# Reading an Antibody Interface: Monooxygenase

Target, a bacterial monooxygenase (possibly one domain of it): MTRRVRVLVWHADLGAPEELLETYHQVSRKMAGTAGLLGNELLRSTTEPGTYVLISEWESLAAFRAWDVSDGHLVTVPLRRFRDPRRPGRPFDICEVDAAY

Starting antibody, heavy and light variable domains, each numbered sequentially: VH: DVQLQESGPSLVKPSQTLSLTCSVTGDTTLVFDMSWIRKFPGNRLEYMGYVELNGNAVYNPSLKSRISITRDTSKNQYYLDLNSVTTEDTATYYCANDYFDYWGQGTLVTVSA VL: DIVLTQSPATLSVTPGNSVSLSCRASQSIYSFLHWYQQKSHESPRLLIKAANLRESGIPSRFSGSGSGTDFTLSINSVETEDFGMYFCQQLFTLPYTFGGGTKLEIK

Predicted complex (target, then binder):
Amino acid sequence: MTRRVRVLVWHADLGAPEELLETYHQVSRKMAGTAGLLGNELLRSTTEPGTYVLISEWESLAAFRAWDVSDGHLVTVPLRRFRDPRRPGRPFDICEVDAAY
Amino acid sequence: DVQLQESGPSLVKPSQTLSLTCSVTGDTTLVFDMSWIRKFPGNRLEYMGYVELNGNAVYNPSLKSRISITRDTSKNQYYLDLNSVTTEDTATYYCANDYFDYWGQGTLVTVSA
Amino acid sequence: DIVLTQSPATLSVTPGNSVSLSCRASQSIYSFLHWYQQKSHESPRLLIKAANLRESGIPSRFSGSGSGTDFTLSINSVETEDFGMYFCQQLFTLPYTFGGGTKLEIK
Repeated sequence: MTRRVRVLVWHADLGAPEELLETYHQVSRKMAGTAGLLGNELLRSTTEPGTYVLISEWESLAAFRAWDVSDGHLVTVPLRRFRDPRRPGRPFDICEVDAAY
Repeated sequence: DVQLQESGPSLVKPSQTLSLTCSVTGDTTLVFDMSWIRKFPGNRLEYMGYVELNGNAVYNPSLKSRISITRDTSKNQYYLDLNSVTTEDTATYYCANDYFDYWGQGTLVTVSA
Repeated sequence: DIVLTQSPATLSVTPGNSVSLSCRASQSIYSFLHWYQQKSHESPRLLIKAANLRESGIPSRFSGSGSGTDFTLSINSVETEDFGMYFCQQLFTLPYTFGGGTKLEIK
């Protein structure tokens, strides 16, 4: 059975919350229609001020991987500057949906 | 912990291609994107571009016609190719990770006839 | 391209005294600024990220402040190992440009 995938990427606004939100909207509009992309959300942390998580959902790991290595991935470049500098190491996670209700 | 190491020729002739390798050792899972930066004589630093682990690269527009940054994940190596060099490309070349907390030692490349 | 102007170009100081180094951006870069130290024959060493976040392992005598266009690196009670070059870098807009540097030298 093919499992859906959620990709989480931690971001920080670094004093520019409106720039982060506008950049998110611009990137998301360009992502519309991407094969295998089910949607995405930008979450603002209630416990860590200035911290955000961008969550995208994909039909499968294969669909995410195909997009990840394609030129289509380059539309996300404007968001790179907002990756959270307070999270050294791995600022993202790639998760299969193991269970849901 | 991560170690970065630049390698390649120290002397390149004008009009040739400058080719450098950045080798990653230690906890290679801490390195995702790799940037190349160069320092000219006179202490001017220039950001050249980066490549993501997935192979997608973004370049400084001033170099875009001449530069290629690639990688080989099986070898934990990242590559810089700069075409059609002139003496103005003489510099110390560095690789650095996504957060710029790890830098290679730098390698001086002299472009001379 | 965003221009970062560092001043002064050279700063002579007696060890034990405190100094401040300036970096000014040609447009707002919010807090997207890193500070580096580079000693002779070494690679750059990240000191401060995101304008004011001291990197792990960096002595507490180093601190960063500012946002928008005006940024300061402060070194309280300069030690002999602190002499060398200091650079700022903006990470707001590609290409991620660097300042021209400030040389900190013994008086």

Every structure and outcome here is computed, not measured: the effect of each mutation is inferred from how well a structure prediction model rates the resulting interface.

## 1. Heavy N54K, N56Y and Y99I

What happens when CDR-H2 takes N54K and N56Y while CDR-H3 takes Y99I? Predicted affinity is lower, so the baseline remains the starting design. Heavy N54 and N56 hydrogen-bond to target D68 and H73 and to the backbone of D68 and S70. K54 gains a salt bridge with D68, but Y56 keeps only packing on L74, and I99 loses Y99's packing on P85 and P91. Probably one new charge pair doesn't repay those losses, though the three mutations can't be separated.

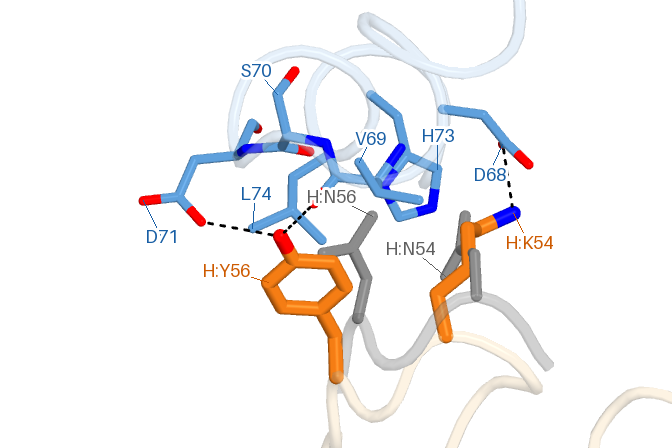
Close-up of heavy N56Y and N54K near target D68, V69, S70, D71, H73 and L74, with the old side chains gray, the new ones orange and the target's residues blue. Only one of the repeated predictions is pictured each time, with dashes for its possible hydrogen bonds; a bond that most other predictions lack is treated as absent in the text.

## 2. Light Y30W, S31A and F92P

Can the light chain accept Y30W and S31A in CDR-L1 together with F92P in CDR-L3? This combination is strongly disfavored by the calculation, and the baseline stays. In the baseline, light Y30 packs on target A16 and E19 and hydrogen-bonds to E19, S31 pairs backbone to backbone with L14, and F92 packs on R81 while its own backbone hydrogen-bonds there. The new contacts can't be read, because the model finds no reliable placement. Proline's restricted backbone may be part of the problem, but the design doesn't isolate it.

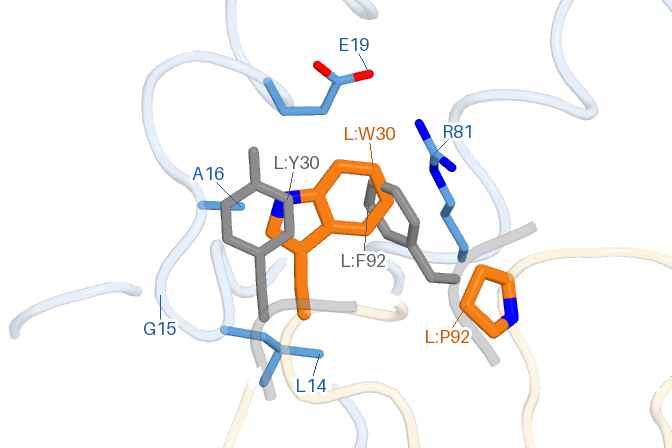
Close-up of light Y30W and F92P with target L14, G15, A16, E19 and R81.

## 3. Heavy Y50I and E52M, light F32L

What if CDR-H2 takes Y50I and E52M, and CDR-L1 takes F32L? Predicted binding is much weaker, and the baseline is kept. Before the change, heavy Y50 packs on target R80, heavy E52 hydrogen-bonds to H73, and light F32 packs on L14, R81 and F82. Afterward the predicted complex is too uncertain to trace contacts. All three replacements are aliphatic or thioether side chains, so lost aromatic and charged groups plausibly matter, with no way to rank them.

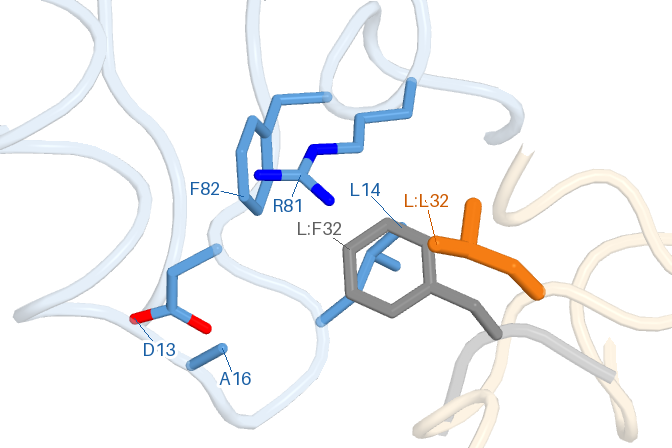
Close-up of light F32L with target D13, L14, A16, R81 and F82.

## 4. Light Y30K and F32L

How does CDR-L1 fare with Y30K and F32L, while the heavy chain is left alone? Predicted affinity falls sharply, leaving the baseline in place. Light Y30 had packed on target A16 and E19 with a hydrogen bond to E19, and light F32 on L14, R81 and F82. A lysine could in principle pair with acidic E19, yet the model settles on no dependable arrangement. The likely cost is the loss of two aromatic rings, shared between the mutations in unknown proportion.

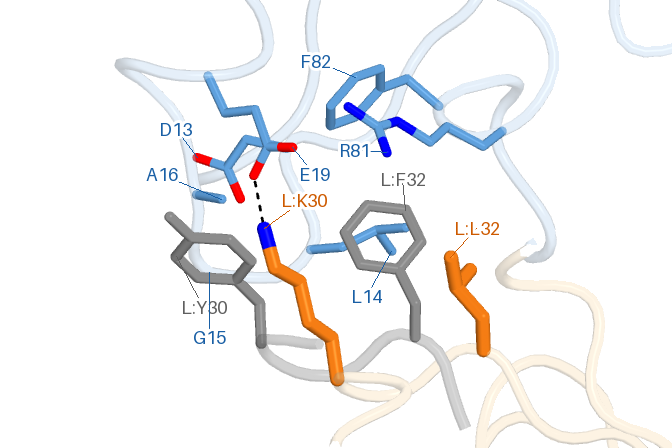
Close-up of light F32L and Y30K with target D13, L14, G15, A16, E19, R81 and F82.

## 5. Heavy D33S

Does it matter if the acidic residue in CDR-H1 becomes a small polar one, through D33S alone? Predicted affinity is essentially unchanged, and the baseline isn't replaced. Heavy D33 forms salt bridges with target R80 and R83; S33 keeps only a hydrogen bond to R80, and heavy E52 loses its hydrogen bond to H73. Losing so much charge pairing would be expected to hurt, so these contacts don't explain the level result.

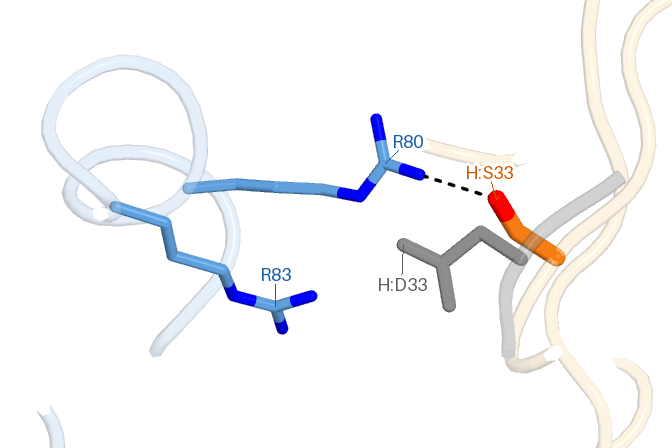
Close-up of heavy D33S with target R80 and R83.

## 6. Light Y96L

What does Y96L, a single mutation in CDR-L3, do? It is favored by the calculation: predicted affinity rises, and this design becomes the baseline. The contacts give little reason why. Light Y96 only grazes target R81, and L96 has no steady contact with the target at all. Meanwhile heavy N54 loses a hydrogen bond to D68 and its packing there. Any benefit must come from something the contacts don't show.

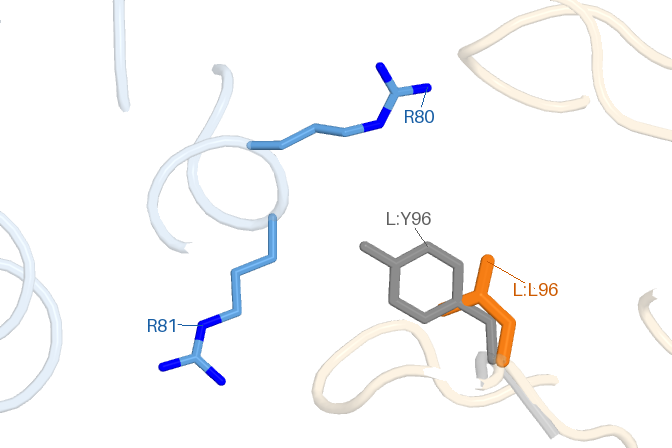
Close-up of light Y96L with target R80 and R81.

## 7. Heavy N56H, light L53E and F92Y

Now three loops change at once: heavy N56H in CDR-H2, light L53E in CDR-L2 and light F92Y in CDR-L3. Is the sum a gain or a loss? Neither, as predicted binding is about as strong as before and the baseline holds. Heavy N56 had only packed on target L74; H56 also packs on H73 and hydrogen-bonds to the backbone of V69 and S70. Light E53 still packs on R86, and Y92 adds contacts with E19. Against this, light K49 loses its hydrogen bond to the backbone of P85, and light A50 its packing on L14. Gains and losses may roughly cancel.

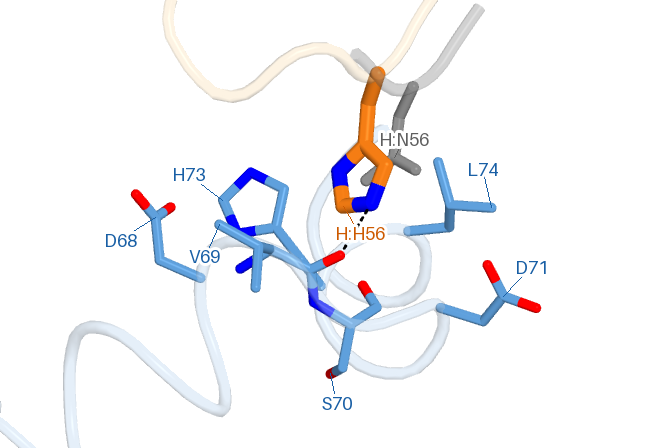
Close-up of heavy N56H with target D68, V69, S70, D71, H73 and L74.

## 8. Heavy F32Y

Is a hydroxyl useful on the CDR-H1 ring, as F32Y would provide? Predicted affinity barely moves, so the baseline is unchanged. Heavy Y32 keeps F32's packing on target G89, R90 and F92 and adds a hydrogen bond to R90. Heavy N54 and N56 also gain contacts with D68 and S70, while light Y30 loses its hydrogen bond to E19. The ring seems to be what counts here, with the extra polar group adding little.

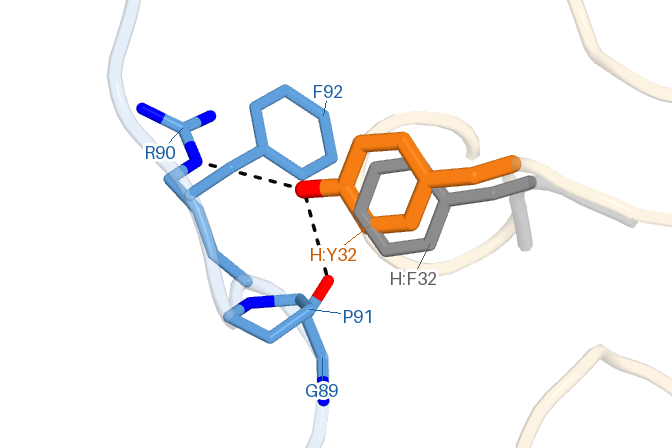
Close-up of heavy F32Y with target G89, R90, P91 and F92.

## 9. Heavy F32L and Y50R, light F92L

Suppose three aromatic residues go together: heavy F32L in CDR-H1, heavy Y50R in CDR-H2 and light F92L in CDR-L3. What follows? Predicted binding is far weaker, and the design is not carried forward. Heavy F32 had packed on target G89, R90 and F92, heavy Y50 on R80, and light F92 on R81. No trustworthy interface is left to compare. Placing heavy R50 by the target's R80 sets like charges together, which plausibly contributes, but the other two mutations may matter as much.

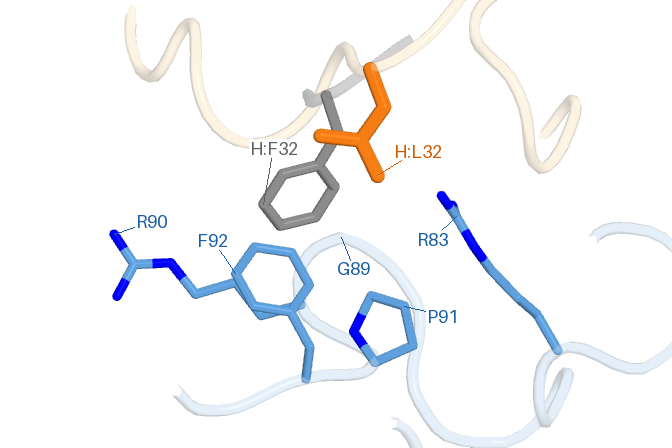
Close-up of heavy F32L with target R83, G89, R90, P91 and F92.

## 10. Heavy N56H and light S31L

Heavy N56H returns, this time with S31L in CDR-L1. How does the pair do? Predicted affinity is higher, and this design is the new baseline. Heavy H56 hydrogen-bonds to the backbone of target V69 and S70 and packs on S70, H73 and L74, where N56 packed on L74 alone. Light L31 keeps S31's backbone pairing and packing with L14. A greasier side chain beside a leucine makes sense, but the gain belongs to the pair.

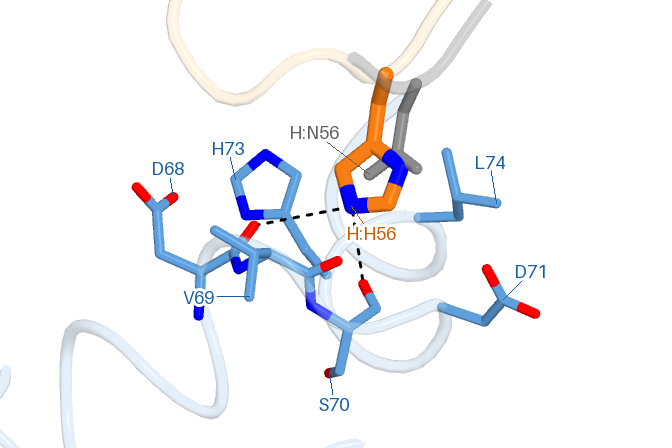
Close-up of heavy N56H with target D68, V69, S70, D71, H73 and L74.

## 11. Heavy T29F, light Y30G and L31F

Can CDR-H1 take T29F while CDR-L1 takes Y30G and L31F? Predicted affinity drops steeply, and the baseline stands. Heavy T29 hardly meets target R90, but light Y30 packs on G15, A16 and E19 and hydrogen-bonds to E19, while light L31 packs on L14 and pairs with its backbone. The modelled complex is no longer well defined. Glycine has no side chain to replace Y30's packing, a likely but unisolated cause.

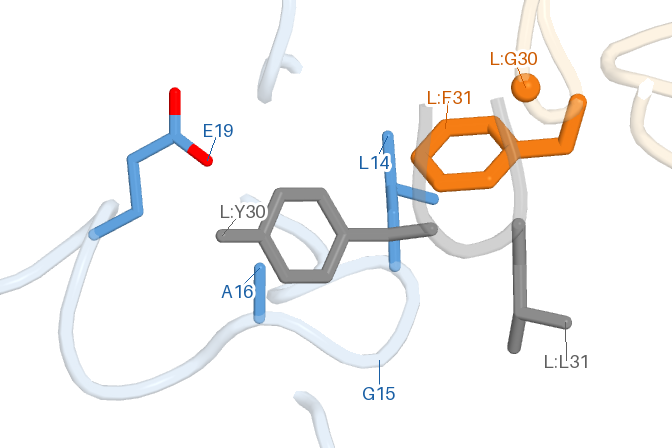
Close-up of light L31F and Y30G with target L14, G15, A16 and E19.

## 12. Heavy D98Q and Y99F, light L91A

What do D98Q and Y99F in CDR-H3 do alongside L91A in CDR-L3? Together they are favored by the calculation, and the design becomes the baseline. Heavy D98 had only brushed target R80, whereas Q98 hydrogen-bonds to R83. Heavy Y99 gives up hydrogen bonds to the backbone of D84 and R87, but F99 packs on R83 and D84 as well as P85 and P91. Light 91 touches R81 only lightly either way. Broader packing by F99 may help, though credit stays shared.

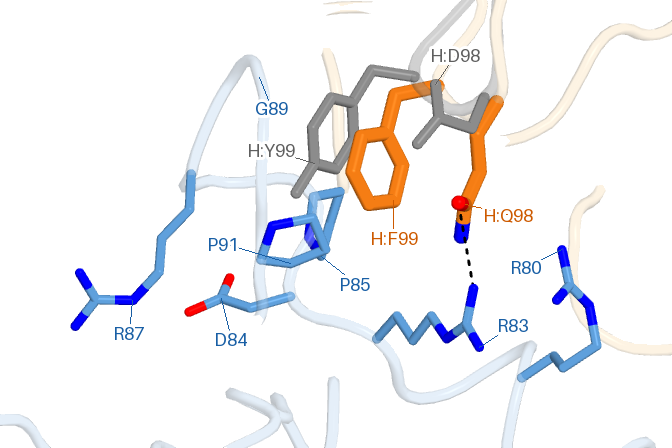
Close-up of heavy Y99F and D98Q with target R80, R83, D84, P85, R87, G89 and P91.

## 13. Heavy D101S and light F92Y

Does light F92Y do more when paired with D101S in CDR-H3? Predicted affinity stays level, and so does the baseline. Light Y92 retains F92's packing and backbone hydrogen bond with target R81, adding packing and a hydrogen bond with E19. Heavy D101 had just a marginal contact with P88, which S101 lacks. Elsewhere, heavy D33 loses its salt bridge with R83 and light A50 its packing on L14, which may offset the new contacts.

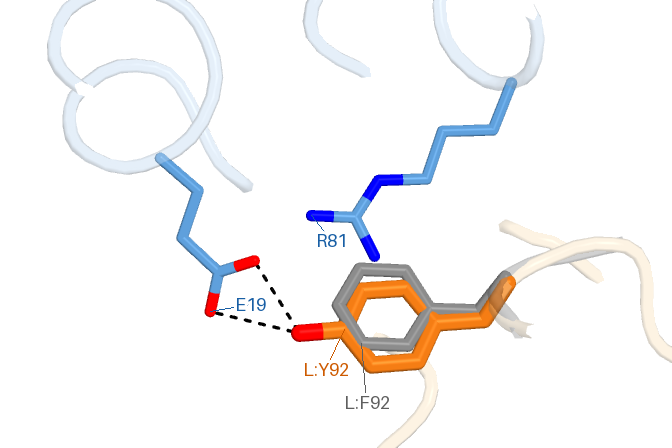
Close-up of light F92Y with target E19 and R81.

## 14. Heavy H56N and F99N

What if CDR-H2 goes back to asparagine through H56N, and CDR-H3 takes F99N? Predicted binding is weaker, and the baseline is retained. Heavy N56 still finds partners, hydrogen-bonding to target H73 and the backbone of D68 and packing on L74. Heavy N99, however, just grazes G89, where F99 had packed on R83, D84, P85 and P91. Swapping a large ring for a small polar group probably costs the most, but H56N may contribute.

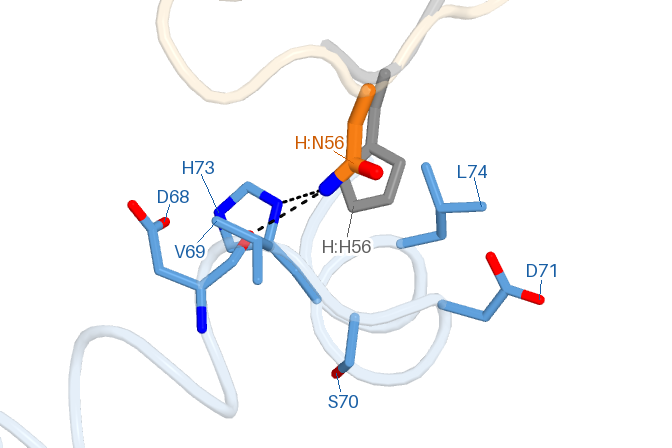
Close-up of heavy H56N with target D68, V69, S70, D71, H73 and L74.

## 15. Light L31V and F32L

Can two neighbors in CDR-L1 be trimmed, with L31V and F32L? Predicted affinity is far lower, so the baseline is not displaced. Light V31 still packs on target L14 but loses the backbone pairing, and light L32 reaches L14 and R81 but no longer F82. The whole pose shifts, and heavy H56 and F99 lose packing on H73, R83 and D84. The smaller side chains probably fill this contact less well.

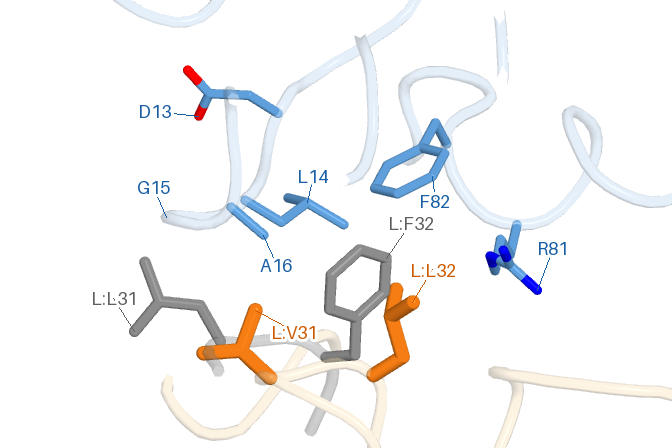
Close-up of light F32L and L31V with target D13, L14, G15, A16, R81 and F82.

## The best design and what this target wants

Design 12 is the overall best, with predicted binding much stronger than the starting design's. It carries heavy N56H, D98Q and Y99F and light S31L, L91A and Y96L.

Final design, heavy and light variable domains: VH: DVQLQESGPSLVKPSQTLSLTCSVTGDTTLVFDMSWIRKFPGNRLEYMGYVELNGHAVYNPSLKSRISITRDTSKNQYYLDLNSVTTEDTATYYCANQFFDYWGQGTLVTVSA VL: DIVLTQSPATLSVTPGNSVSLSCRASQSIYLFLHWYQQKSHESPRLLIKAANLRESGIPSRFSGSGSGTDFTLSINSVETEDFGMYFCQQAFTLPLTFGGGTKLEIK

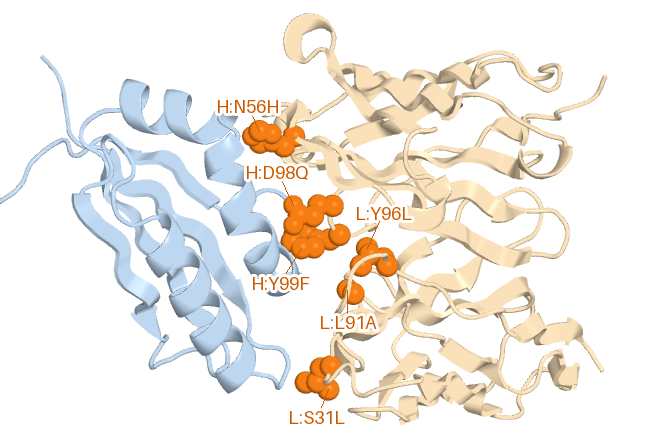
The whole final complex, with the target pale blue, the binder pale orange and the side chains that differ from the start shown as orange spheres.

The predictions favor aromatic side chains at several positions. Light F32, against target L14, R81 and F82, has the most consistent record: all three designs with F32L fall far, though never with that mutation alone. Light Y30, beside A16 and E19, also appears best left as tyrosine, since designs with W, K or G there all collapse in company. At heavy 32 and light 92, phenylalanine and tyrosine seem interchangeable, while leucine appears only in one failed combination. Heavy Y50 is best kept near R80; isoleucine and arginine there are both found in much weaker designs.

Heavy 99 suits a broad ring against P85 and P91, as the designs with isoleucine or asparagine there score lower. Heavy 56 favors a side chain that both hydrogen-bonds and packs near S70, H73 and L74; histidine does so, but its own share of the gain is unproven. Light 31 does best as leucine against L14, with alanine, valine and phenylalanine all seen in poor combinations.

The target's arginines invite acidic or polar partners, yet D33S alone costs nothing in the calculation, so a visible salt bridge isn't proof of importance. Light Y96L, the one gain from a single mutation, makes the opposite point: an improvement can arrive without any new contact to explain it. What the predictions most consistently disfavor is shrinking the light-chain aromatic core, especially several residues at a time.